Interviewer: Which surface of the target, the ferric uptake regulation protein, does this 80-residue minibinder cover?

The target sequence is MIPEKVKEMFITFLKKNAHRITNERFLILDSALNIEGHFDADELYLKMKNEYLQVSRATVYNTLELMSDCKILTKHNFKGDRTRYETKVGRKPHYHIICINCNKIIEFEYPMIEKIQNKICKENNLEIVDHTFQVFAKCENAEKCDKKKQTNSSAIKE

The starting binder is GLSAAEYRREFLRRARQFFRRARRAFRRLGRDRAFDRLEARLRARIERNIGKIDDLEDYRRMDRALRRQLQAAEYEVEYQ

Designer: It covers a mostly helical patch in the target's N-terminal portion, where hydrophobic side chains lie among charged and polar ones. The binder's third helix runs across target I11, F26 and L27, while its second and third helices meet a target loop containing Y52, L53 and Q54. All structures and outcomes here are computed by a model, with none confirmed by experiment.

Interviewer: What does R45H do in the binder's second helix?

Designer: It is predicted to boost binding, and this mutant becomes the current lead. Histidine keeps arginine's hydrogen bond to the target Y52 backbone and still touches target Q54, though without a hydrogen bond. Binder R41 now bonds to Q54 instead, and binder N49 settles against Y52. The shorter side chain may give its neighbours room to reach the loop.

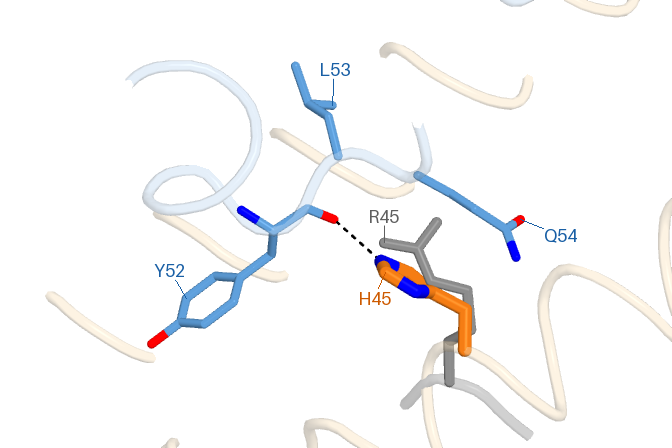
R45H beside target Y52, L53 and Q54, with the old side chain gray, the new one orange and target residues blue. The close-ups each come from a single predicted structure, whose polar contacts are dashed; some don't hold up in repeat predictions, and the text doesn't count them.

Interviewer: What about R48V in the second helix with E76F in the third?

Designer: The pair is predicted to be very damaging. Valine gives up a glancing contact with target Q54. Phenylalanine trades glutamate's hydrogen bonds to target N23 for contacts with target I11, I21 and F26, and binder Q80 loses its bond to the I21 backbone. The new contacts may not repay the lost polar ones, but neither mutation is isolated.

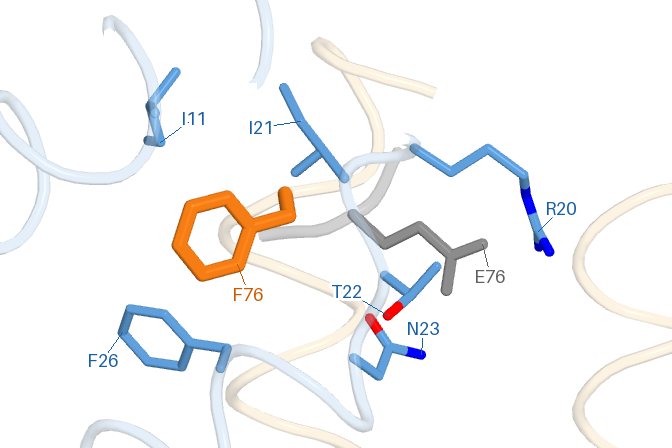
E76F among target I11, I21, T22, N23 and F26.

Interviewer: How does Y75D, in the third helix, fare?

Designer: Predicted binding diminishes sharply. The tyrosine lies against target K7 and F26, whereas with aspartate the model cannot place the binder reliably. A short, charged side chain is probably a poor substitute for a ring that covers phenylalanine and the hydrocarbon part of lysine.

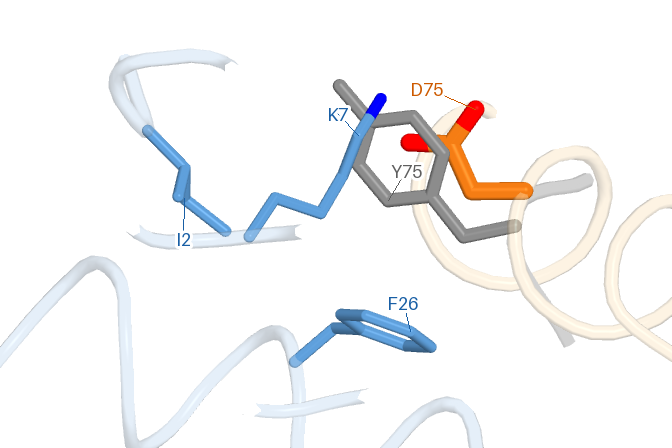
Y75D laid onto the earlier design's pose, near target I2, K7 and F26.

Interviewer: And R68Q, midway along that helix?

Designer: It is predicted to be damaging. Arginine forms salt bridges with target D30 and E51 and a hydrogen bond with target S31. Glutamine still touches target L53 and can hydrogen-bond to D30, but the salt bridges and the S31 bond disappear. This acidic spot seems to favor a positive charge.

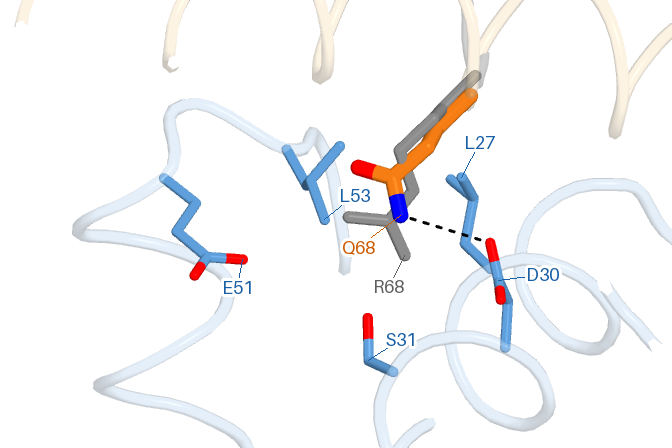
R68Q with target L27, D30, S31, E51 and L53.

Interviewer: What happens with E78L, near the binder's C-terminus?

Designer: The mutation is predicted to be tolerated, with essentially no change, so it is not carried forward. Neither side chain makes lasting contact with the target, which probably explains the indifference.

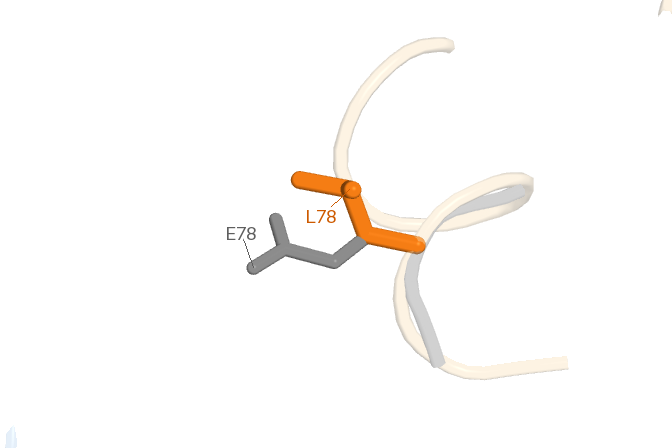
E78L, with no target residue close enough to be drawn.

Interviewer: And D58E with V77A, toward opposite ends of the third helix?

Designer: Predicted binding stays about the same, and the current lead stands. Aspartate only grazes target Y52, while the longer glutamate rests against it and forms a hydrogen bond. Binder position 77 has no consistent target partner either way. The contacts don't explain why the added bond brings no gain.

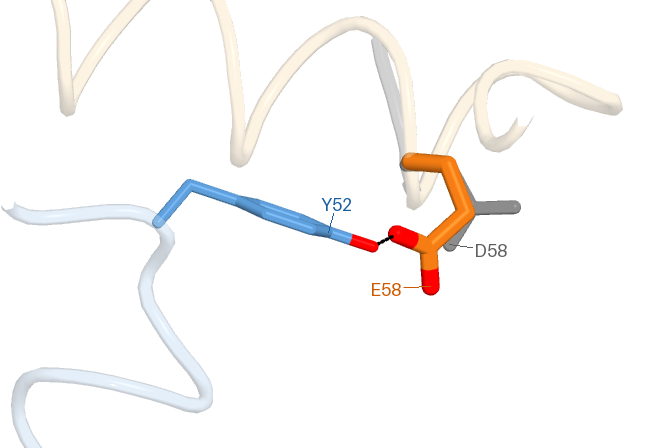
D58E beside target Y52.

Interviewer: What comes of Q69Y with Y79W, both in the third helix?

Designer: Together they are predicted to diminish binding greatly. The new tyrosine preserves glutamine's contacts with target L27, L53 and the Q54 backbone. Tryptophan keeps target I11 but loses I21. Elsewhere, binder R41 leaves target Q54 for E24, binder H45 and R48 bond to Q54, and binder R68 loses target L53. The larger rings may disturb the fit, though the blame can't be divided.

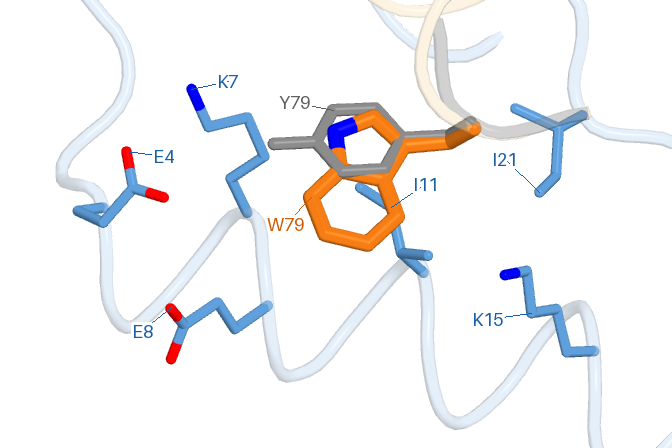
Y79W near target K7, I11, K15 and I21.

Interviewer: What does Y75P do?

Designer: It is predicted to be severely damaging. The ring that meets target K7 and F26 is gone, and no dependable bound arrangement emerges. Proline also lacks a backbone hydrogen-bond donor, so it may distort the helix.

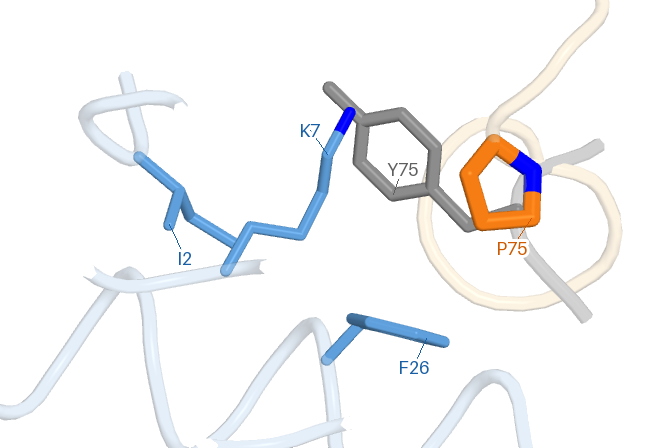
Y75P laid onto the earlier design's pose, with target I2, K7 and F26.

Interviewer: How about H45R together with Y75D?

Designer: Expected binding diminishes steeply. This mutant reverts the histidine beside target Y52 and Q54 and removes the ring beside target K7 and F26, leaving the binder's placement uncertain. Y75D alone behaves similarly, so it probably suffices to explain the loss.

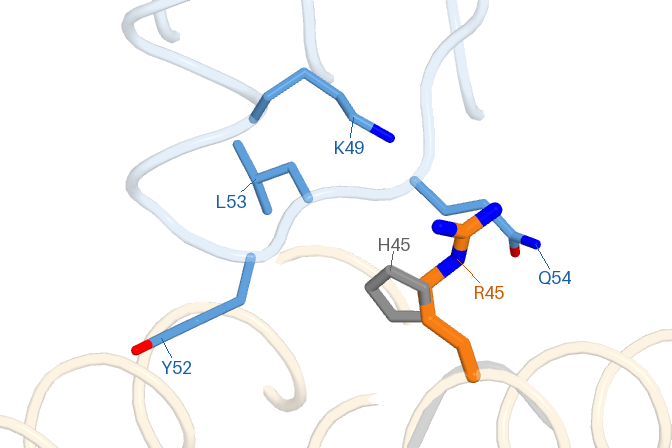
H45R laid onto the earlier design's pose, near target K49, Y52, L53 and Q54.

Interviewer: And E76Y with Q80R, at the binder's tail?

Designer: That combination is predicted to be damaging. Tyrosine reaches target I21, T22 and F26 and bonds to the I21 backbone, but glutamate's hydrogen bonds to target N23 vanish. Arginine gives up glutamine's own bond to that backbone and sits near target R20, another positive charge. Either change could contribute.

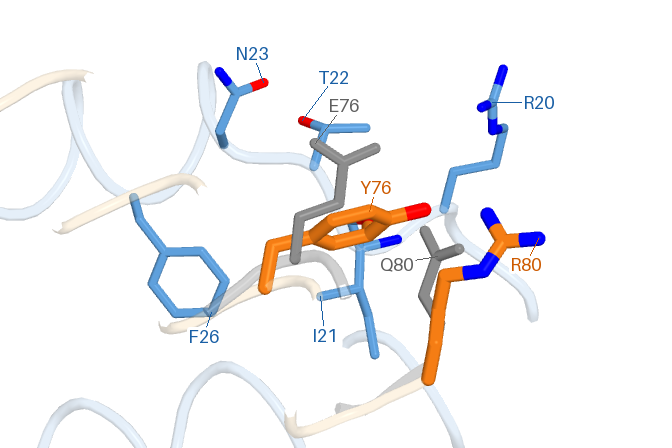
E76Y and Q80R with target R20, I21, T22, N23 and F26.

Interviewer: What about M62L, in the third helix, with Y75D?

Designer: The prediction is strongly damaging. In the current lead, the methionine touches target Y52 and the tyrosine touches target K7 and F26, but the mutant has no trustworthy modelled complex for comparison. Leucine fails to rescue Y75D, and its own effect remains unknown.

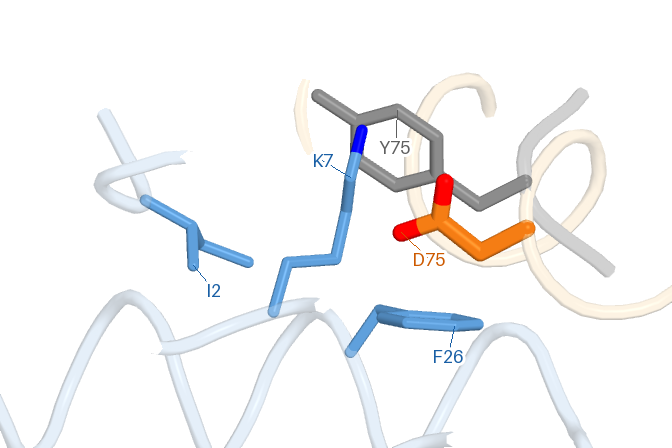
Y75D laid onto the earlier design's pose, beside target I2, K7 and F26.

Interviewer: How does A72I, in the same helix, turn out?

Designer: It is predicted to diminish binding drastically. Alanine nestles against target N23 and L27, and with isoleucine the model finds no convincing placement. The helix probably approaches too closely here to accommodate a larger, branched side chain.

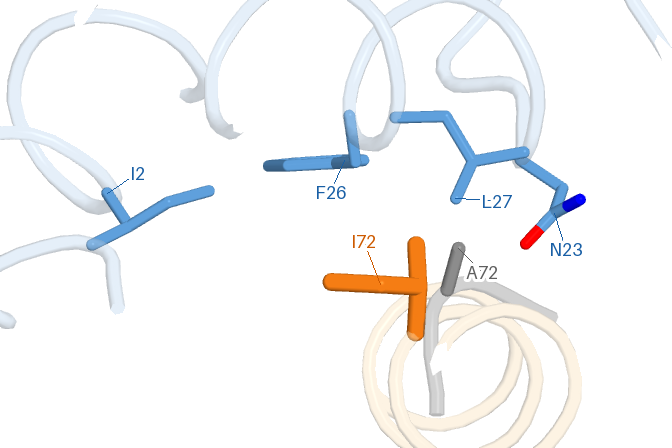
A72I laid onto the earlier design's pose, among target I2, N23, F26 and L27.

Interviewer: And Y75E?

Designer: This too is predicted to be highly damaging, with the bound position unresolved. Glutamate might in principle pair with target K7, but it cannot cover target F26 as tyrosine does. Aspartate, proline and glutamate all lack the ring, which suggests a shared cause.

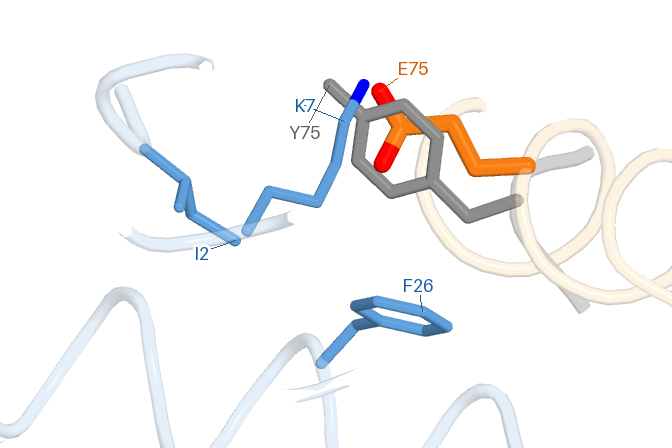
Y75E laid onto the earlier design's pose, near target I2, K7 and F26.

Interviewer: What does Q80R do alone?

Designer: It diminishes predicted binding. The hydrogen bond to the target I21 backbone again gives way to a likely repulsion from target R20. This could account for the loss in the E76Y and Q80R mutant, so E76Y can't be judged from that pair.

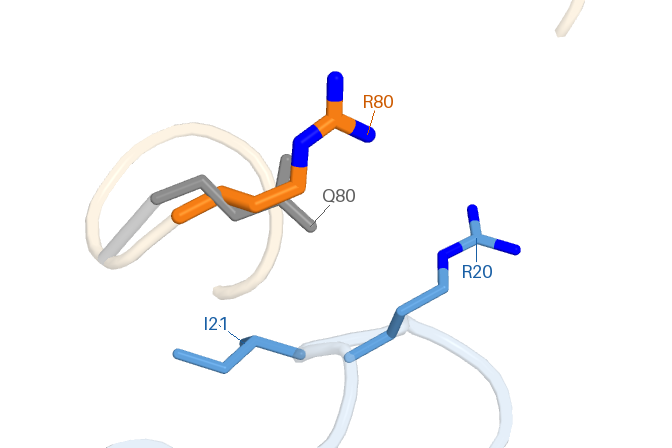
Q80R beside target R20 and I21.

Interviewer: What about Q69M?

Designer: It is predicted to be advantageous and joins R45H in the current lead. Methionine forgoes glutamine's hydrogen bond to the target Q54 backbone but lies against target L27, L53 and Q54. A flexible, nonpolar chain plausibly suits those leucines better than an amide does.

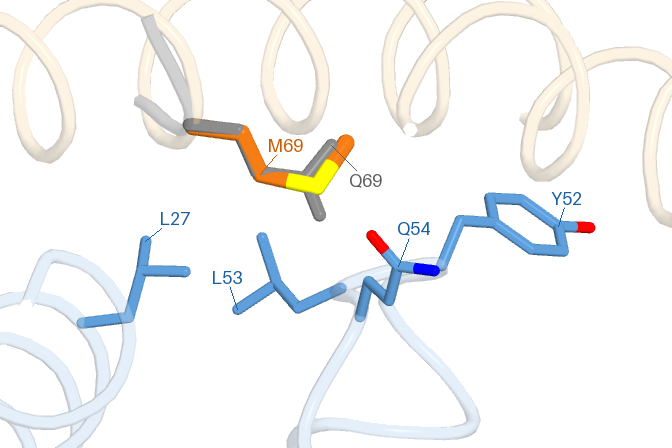
Q69M with target L27, Y52, L53 and Q54.

Interviewer: And D58E with E74L, also in the third helix?

Designer: The pair is predicted to boost binding, and both mutations are kept. Glutamate at binder position 58 again turns a faint touch on target Y52 into closer contact and a hydrogen bond. Binder position 74 has no persistent target contact before or after. Since D58E brings no gain alongside V77A in the earlier background, it can't take sole credit here.

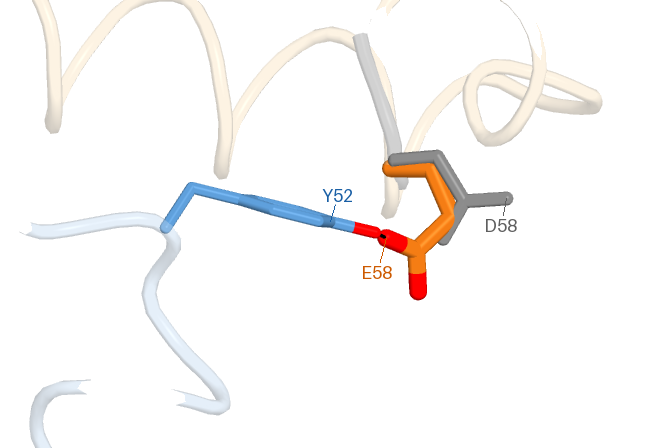
D58E next to target Y52.

Interviewer: Which design is best overall?

Designer: The one carrying R45H, D58E, Q69M and E74L. Its interface is modelled with confidence, and its predicted binding is far better than the starting binder's.

Its sequence is GLSAAEYRREFLRRARQFFRRARRAFRRLGRDRAFDRLEARLRAHIERNIGKIDDLEEYRRMDRALRRMLQAALYEVEYQ

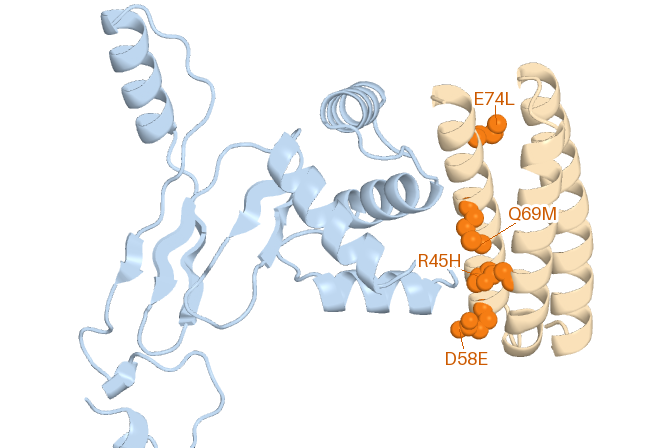
The final complex, with the target pale blue, the binder pale orange and side chains that differ from the start as orange spheres.

Interviewer: So what does this target want from a binder?

Designer: The predictions favor a closely fitting third helix. It carries an aromatic ring at 75 against target K7 and F26, a small residue at 72 against target N23 and L27, a flexible hydrophobic one at 69 against target L27 and L53, and a positive charge at 68 for target D30 and E51. Around the target's Y52 and Q54, they favor histidine at binder 45, accompanied by binder R41, N49 and E58.

Keeping binder E76 for hydrogen bonds to target N23, and binder Y79 against target I11 and I21, also looks sensible, though that evidence comes only from paired mutations. On the binder, the predictions argue against acidic residues or proline at 75, extra bulk at 72, loss of charge at 68, and arginine at 80, close to the target's R20.